# Designing a minibinder against Alkaline shock protein 23

The target is Alkaline shock protein 23 from Paenibacillus.

Target sequence: MNNQLQVNIGNILIAKEVIAKIIGIAIQETPGIAGVLAGKKSVSSKNFYKAVDIKLNQKEVEIGLRVIIMYGISLPEVSRLLQANVKKAVEEMTGLLVVNVSIDIAGLASKEDNI

Starting binder sequence: SEAVARFAELALKHGPQSPETQREFAEALKQLPPERQERYRRFMREPGLAEDAVMLLLTNLVGLMGVTPEELDRMSPEEKEELARALRKRLREQ

Modelled complex:
Amino acid sequence: MNNQLQVNIGNILIAKEVIAKIIGIAIQETPGIAGVLAGKKSVSSKNFYKAVDIKLNQKEVEIGLRVIIMYGISLPEVSRLLQANVKKAVEEMTGLLVVNVSIDIAGLASKEDNI
Amino acid sequence: SEAVARFAELALKHGPQSPETQREFAEALKQLPPERQERYRRFMREPGLAEDAVMLLLTNLVGLMGVTPEELDRMSPEEKEELARALRKRLREQ
Repeated sequence: MNNQLQVNIGNILIAKEVIAKIIGIAIQETPGIAGVLAGKKSVSSKNFYKAVDIKLNQKEVEIGLRVIIMYGISLPEVSRLLQANVKKAVEEMTGLLVVNVSIDIAGLASKEDNI
Repeated sequence: SEAVARFAELALKHGPQSPETQREFAEALKQLPPERQERYRRFMREPGLAEDAVMLLLTNLVGLMGVTPEELDRMSPEEKEELARALRKRLREQ
């Protein structure tokens, strides 16, 4: 399959993988996120994009994330920050509407378990 | 912002991968708000994503006019020219 960079102006597509990579970077930039799970496995920060669940419907995007939060940090505040950062990054870079960012907190990590 | 409008015109006329469009992309990026510039810069640091950044900016700009990528794909050259003029007007009002 050709990637989106090989299409001319008449065949513009945004692949889910590109959206996932935008989200991965937004997660990396969010303070308090210790990790992201793909299924039951934590992935390295470089590979966060592989752990993002994306449902794309016309102009609307639904995003699902399973995260590990740093211990001793306000879970509601980090969750709201992560949701806001992900929504802002995707909408600003793609023009798509993010209608939902679902965050599943799968665990907590100590200070020594940084990603 | 004139460089952003010129980027959009070139991308709609010659395609996002044309040499003219690629050159103007760098200038257009400098005219975005600093936070948006940094977001694109971070994205482009990943191997193989610099070319996707050009497509993303075009997609974002035509999205301001309510145009989806699929709709853009079906537009005639004349419709794209009209879109480019409307987009330039929109960007001047910002």

All structures and binding effects described here are computed predictions, not measurements.

## Helix 3 and the target's glutamates

Trial 1. In the starting binder, the first parent sequence, Arg42 forms a salt bridge with target Glu29, and Phe43 rests against target Val18, Ile22, Ile25 and Met93. Is R42K+F43I a gain, a loss or neutral for binding?

Result: A predicted loss, so the parent sequence stays. The variant cannot be placed reliably on the target. Isoleucine may cover the hydrophobic patch less fully than an aromatic ring, or lysine may pair less well with Glu29.

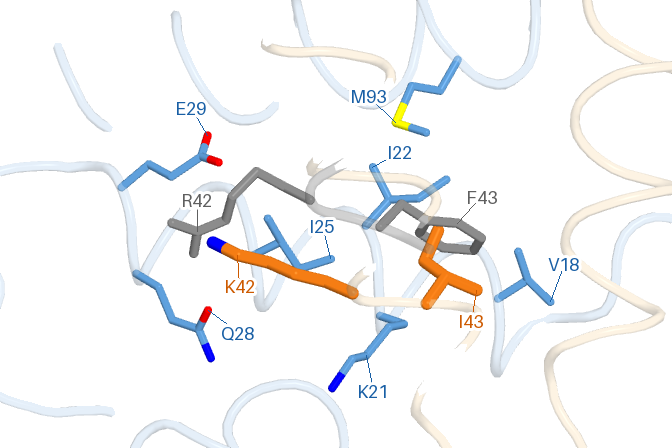
R42K+F43I, with old side chains in gray, new ones in orange, and target residues including Ile22, Ile25, Glu29 and Met93 in blue. Only one of the repeated predictions is pictured each time, with dashes for its possible hydrogen bonds; the description keeps to bonds found in a majority of the models.

Trial 2. Binder Arg36, in helix 3, grazes target Glu92, while Leu72, in helix 5, lies against target Ile12. What does R36N+L72I do to affinity?

Result: No discernible effect is predicted, and neither edit is kept. Asn36 contacts Glu92 and hydrogen-bonds to its backbone, but Ile72 has no lasting partner, and binder Glu35 comes near the like-charged Glu92. These changes may cancel out.

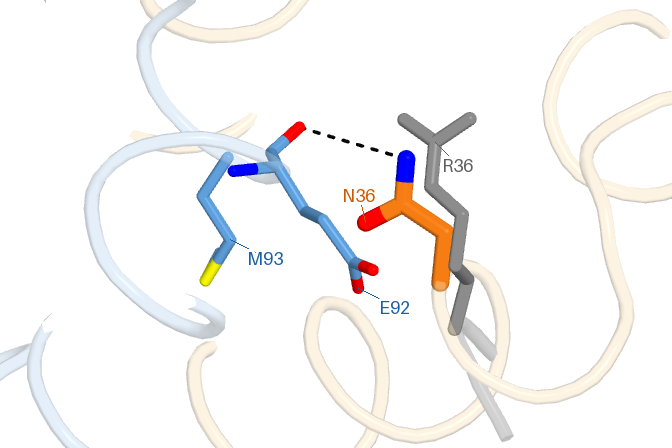
R36N beside target Glu92 and Met93.

Trial 3. Neither binder Pro16, in a loop, nor Glu38, in helix 3, touches the target consistently. How does P16T+E38R compare with the parent sequence?

Result: It is predicted to outperform it by a wide margin and becomes the parent sequence. Arg38 forms a salt bridge with target Glu29, while Thr16 makes no stable contact. Binder Arg42 and Leu56 lose their packing against target Glu29 and Met93, respectively. Putting a positive charge in place of a negative one near Glu29 is the likeliest explanation, although the edits are not tested separately.

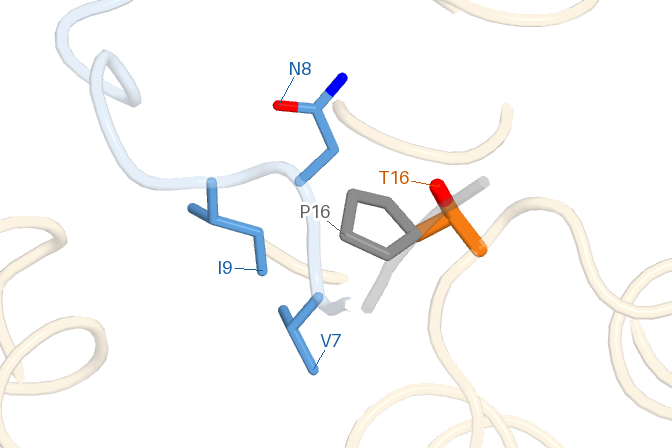
P16T with target Val7, Asn8 and Ile9.

Trial 4. Binder Arg38 now pairs with target Glu29, and Thr59, in helix 4, brushes target Ile12 and Ile14. Does R38E+T59D affect binding?

Result: It seems to: predicted binding weakens sharply, and the edits are dropped. Neither new residue holds a target contact, the binder shifts, and its Glu35 pairs with target Lys88. Losing the Arg38 bridge and placing a charge near hydrophobic residues could both contribute.

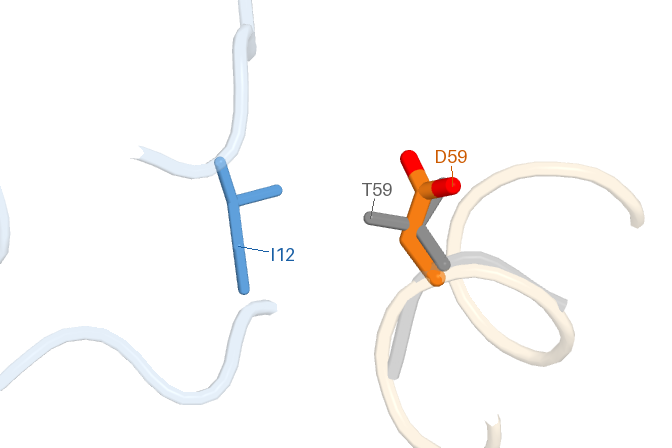
T59D near target Ile12, with the old binder overlaid on the new pose.

## The central contacts and nearby loops

Trial 5. Binder Gly15 sits in a loop without a regular target partner, while Leu56, in helix 4, meets target Ile14, Val18 and Thr94. Is G15Y+L56V positive, negative or null for affinity?

Result: Strongly negative, by prediction, so the parent sequence stands. No dependable bound arrangement emerges. Valine branches close to the backbone and may suit this helix poorly, or replacing a flexible glycine may strain the loop.

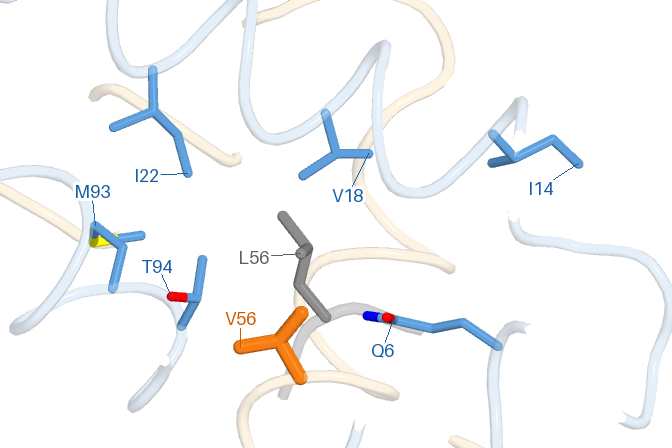
L56V among target Ile14, Val18, Ile22, Met93 and Thr94.

Trial 6. Binder Glu35, in helix 3, lightly touches target Glu92, and loop residue Glu46 leans on target Ile25. Does E35R+E46S retain less affinity than the parent sequence?

Result: Yes, it is predicted to retain far less and is set aside. Arg35 lies against the like-charged target Lys88, and Ser46 only skims Ile25. The binder shifts, losing its Arg38 bridge to target Glu29 and its Arg36 packing on Glu92. Repulsion from Lys88 is a plausible cause, perhaps compounded by the shorter side chain at 46.

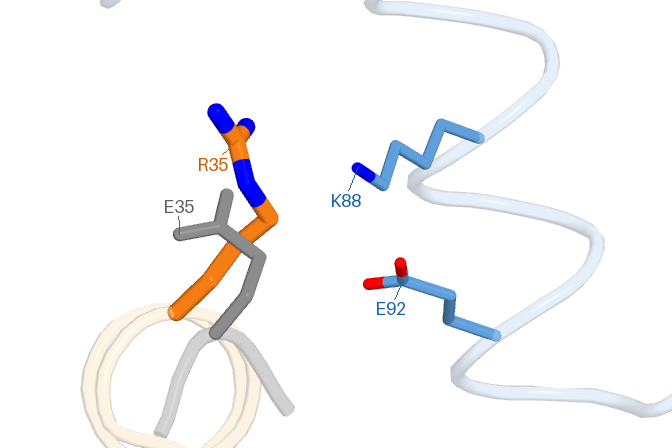
E35R with target Lys88 and Glu92.

Trial 7. Binder Lys13, in helix 1, has no persistent target contact, whereas Arg38 bridges to target Glu29. Is K13E+R38E a gain, a loss or neutral?

Result: A large predicted loss, and the edits are discarded. Neither glutamate engages the target steadily. Binder Arg42 trades its contacts with target Ile25 and Gln28 for packing on Glu29, and binder Glu35 pairs with target Lys88. The lost Arg38 bridge is the leading suspect, though both edits make the binder more negative.

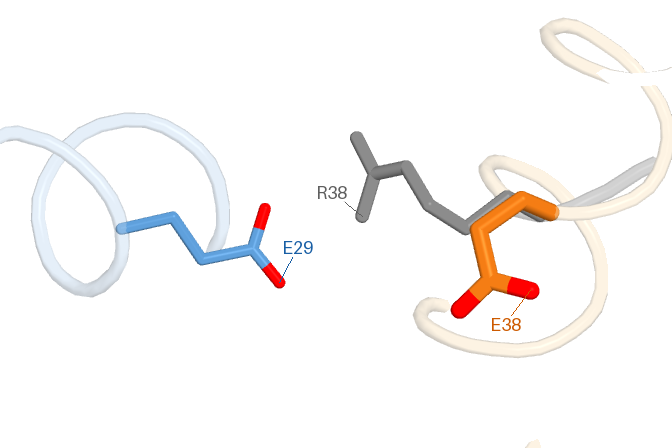
R38E with target Glu29.

Trial 8. Binder Tyr40, in helix 3, rests on target Met93 and hydrogen-bonds to its backbone. What is the effect of Y40P on affinity?

Result: Computed affinity decreases greatly, so Tyr40 stays. The variant has no trustworthy placement on the target. Proline removes the ring and its hydroxyl and lacks the backbone NH that a helix uses, so it probably harms both the contact and the helix.

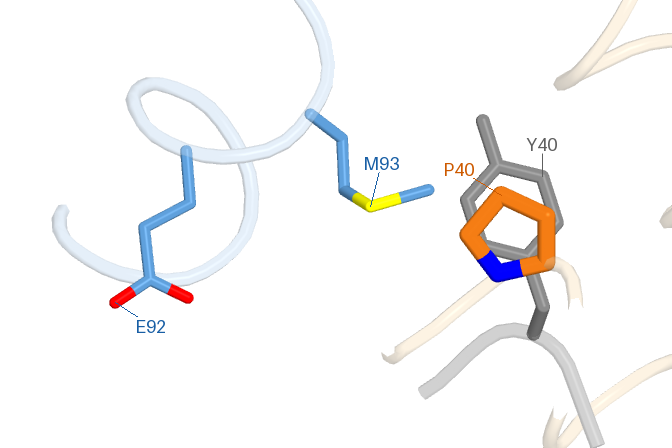
Y40P beside target Glu92 and Met93.

Trial 9. Binder Pro33, in the loop before helix 3, makes no sustained contact with the target. How does P33S compare with the parent sequence?

Result: It is expected to roughly match it and is not adopted. Ser33 also lacks a partner, which may explain the tolerance. Elsewhere, binder Met55 meets target Asn11, and binder Glu35 approaches the like-charged target Glu92.

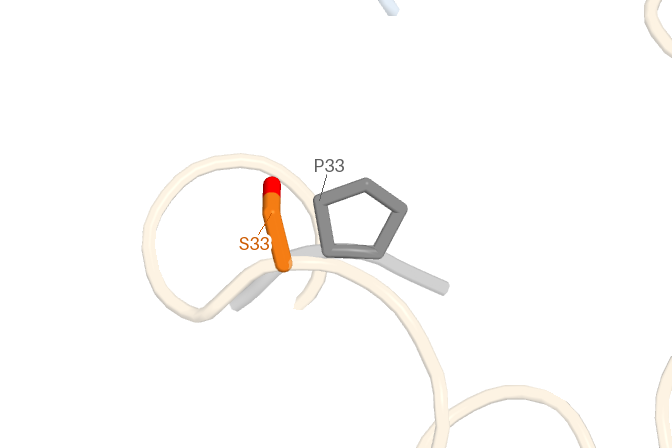
P33S, with no target residue near enough to draw.

## Helices 4 and 5

Trial 10. Binder Thr59 sits at the edge of contact with target Ile12 and Ile14, and Arg38 pairs with target Glu29. Does R38E+T59S change binding?

Result: Apparently so: modelled binding is much weaker, and the parent sequence remains. Ser59 hydrogen-bonds to the backbone of target Thr94 and packing rearranges elsewhere, but the bridge from position 38 disappears. Every variant carrying R38E fares much worse, whatever its companion edit, suggesting that Arg38 matters in this parent sequence.

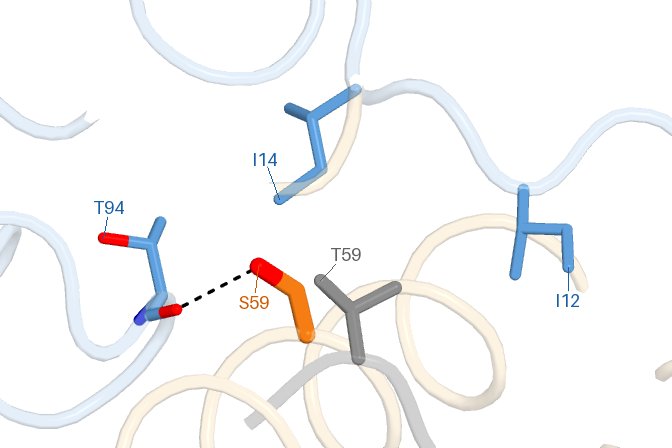
T59S with target Ile12, Ile14 and Thr94.

Trial 11. Binder Leu56 lies against target Ile14, Val18 and Thr94. Is L56A positive, negative or null for affinity?

Result: Positive, by prediction, and the variant becomes the parent sequence. The binder shifts, bringing Ala56 against target Met93 and both Phe43 and Asp52 against target Lys21. Binder Arg36 exchanges packing on target Glu92 for a hydrogen bond to its backbone. Small, helix-friendly alanine may let the surfaces settle together in a way that leucine and the branched valine do not, though valine was tried only alongside G15Y.

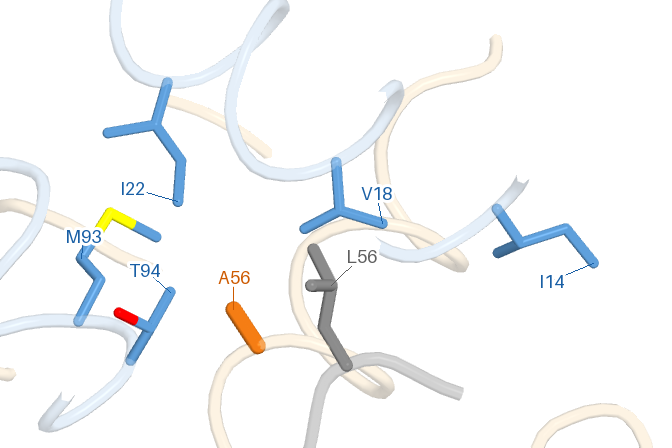
L56A among target Ile14, Val18, Ile22, Met93 and Thr94.

Trial 12. Binder Thr59 now contacts target Thr94 and Leu96, and loop residue Thr68 touches target Gln58. Does T59I+T68S retain less affinity than the parent sequence?

Result: No, it is predicted to hold more, and both edits carry forward. Ile59 keeps the threonine's partners and also reaches target Ala15, while Ser68 still touches Gln58. A larger nonpolar side chain at 59 plausibly fills this mostly hydrophobic site better, but a contribution from Ser68 cannot be excluded.

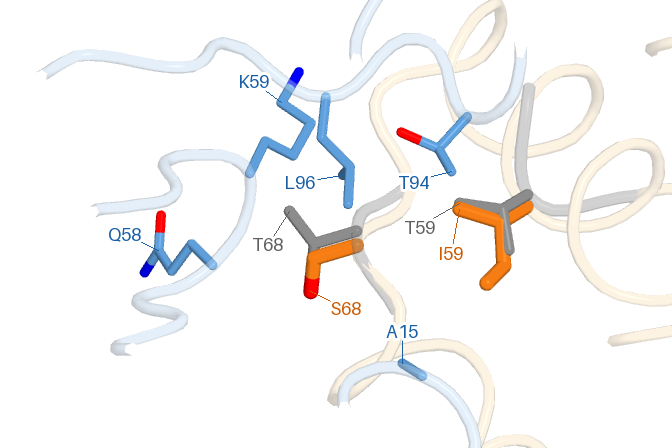
T59I+T68S with target Ala15, Gln58, Lys59, Thr94 and Leu96.

Trial 13. Binder Leu49, in helix 4, contacts target Lys21 and Ile25, and Asp73, in helix 5, touches target Asn11. Is L49M+D73E a gain, a loss or neutral?

Result: Neutral in the prediction, leaving the parent sequence unchanged. Met49 keeps Lys21 but loses Ile25. Glu73 contacts target Gly10 and Asn11 and hydrogen-bonds to the backbones of Gly10 and Ile12, while the backbone of binder Gly63 bonds to target Lys59. The new bonds may merely replace bonds to water or offset the lost packing.

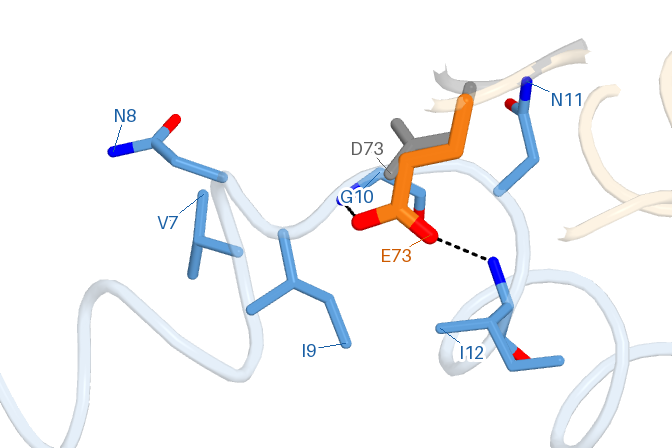
D73E alongside the target stretch from Val7 to Ile12.

## The aromatic side chains of helix 3

Trial 14. Binder Phe43 nestles among target Lys21, Ile22, Ile25 and Met93, while Met55, in helix 4, covers target Ile14 and Val18. What does F43W+M55W do to affinity?

Result: Predicted affinity decreases steeply, and neither edit is kept. No reliable complex is obtained. One or both tryptophans may be too bulky for sites that are already well filled.

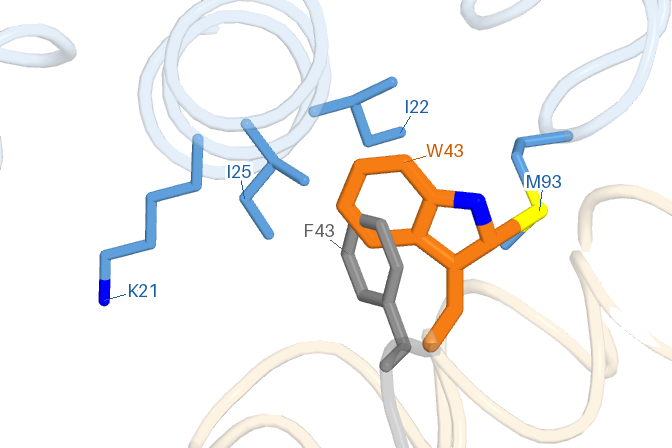
F43W with target Lys21, Ile22, Ile25 and Met93.

Trial 15. Binder Tyr40 contacts target Met93 and bonds to its backbone, and Glu70, in helix 5, lies against target Ile12. How does Y40R+E70M compare with the parent sequence?

Result: It is predicted to underperform it severely and is dropped. Its position on the target is too uncertain to assign contacts. Arginine suits helices, so this result and Y40P together hint that the tyrosine side chain itself matters, although E70M may share the blame.

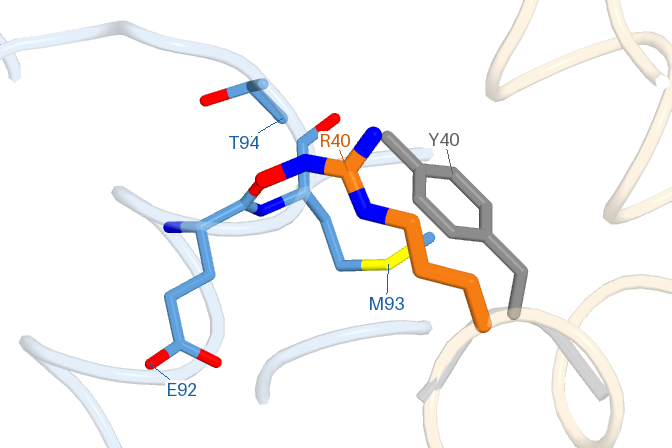
Y40R beside target Glu92, Met93 and Thr94.

Trial 16. Binder Phe43 occupies the patch formed by target Lys21, Ile22, Ile25 and Met93, while binder Glu46 now has no stable partner. Does F43N+E46L affect binding?

Result: It seems to: computed binding weakens greatly, and the parent sequence holds. The binder adopts a different pose, with Asn43 only grazing target Ser110 and Asp113, and Leu46 grazing target Tyr71. A small polar residue probably cannot anchor the hydrophobic patch, though the two edits are not separated.

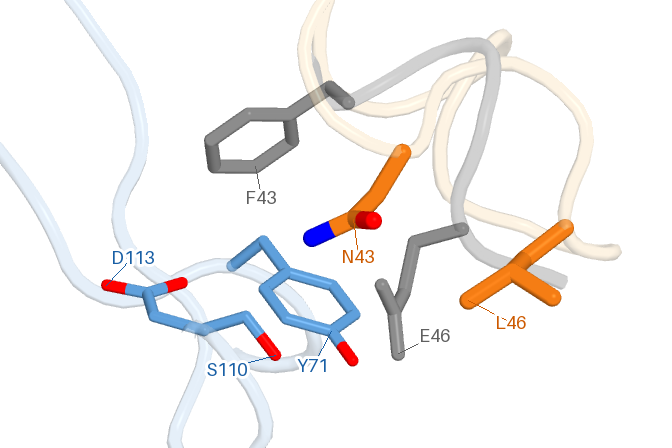
F43N+E46L with target Tyr71, Ser110 and Asp113, the old binder overlaid on the new pose.

## The interface as a whole

The best design comes from trial 12 and carries P16T+E38R+L56A+T59I+T68S. It is predicted to bind far better than the starting binder, with a confidently modelled interface.

Final binder sequence: SEAVARFAELALKHGTQSPETQREFAEALKQLPPERQRRYRRFMREPGLAEDAVMALLINLVGLMGVSPEELDRMSPEEKEELARALRKRLREQ

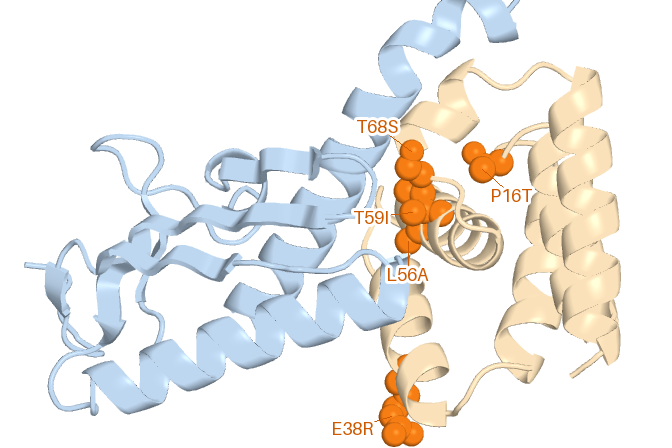
The final complex, with the target pale blue, the binder pale orange, and side chains that differ from the start as orange spheres.

The predictions favor a hydrophobic center built on binder Phe43, against target Ile22, Ile25 and Met93, and binder Tyr40, against Met93 and its backbone. In helix 4 they favor a small alanine at 56 and a nonpolar isoleucine at 59, the latter tested together with Ser68. Binder Leu49 and Met55 extend this surface.

Around that center, the favored designs complement the target's charges: binder Arg39 pairs with target Glu92, Arg42 with target Glu29, and Asp52 with target Lys21. Designs with arginine at 38 are favored over those with glutamate, although its bridge to Glu29 is not among the final design's contacts. Binder Arg36 and Asn60 add hydrogen bonds to the target backbone at Glu92.

The predictions disfavor proline at binder position 40. With less certainty, because these edits came in pairs, they also disfavor arginine at 35 or 40, acidic residues at 38 or 59, valine at 56, tryptophan at 55, and smaller, bulkier or polar replacements for Phe43.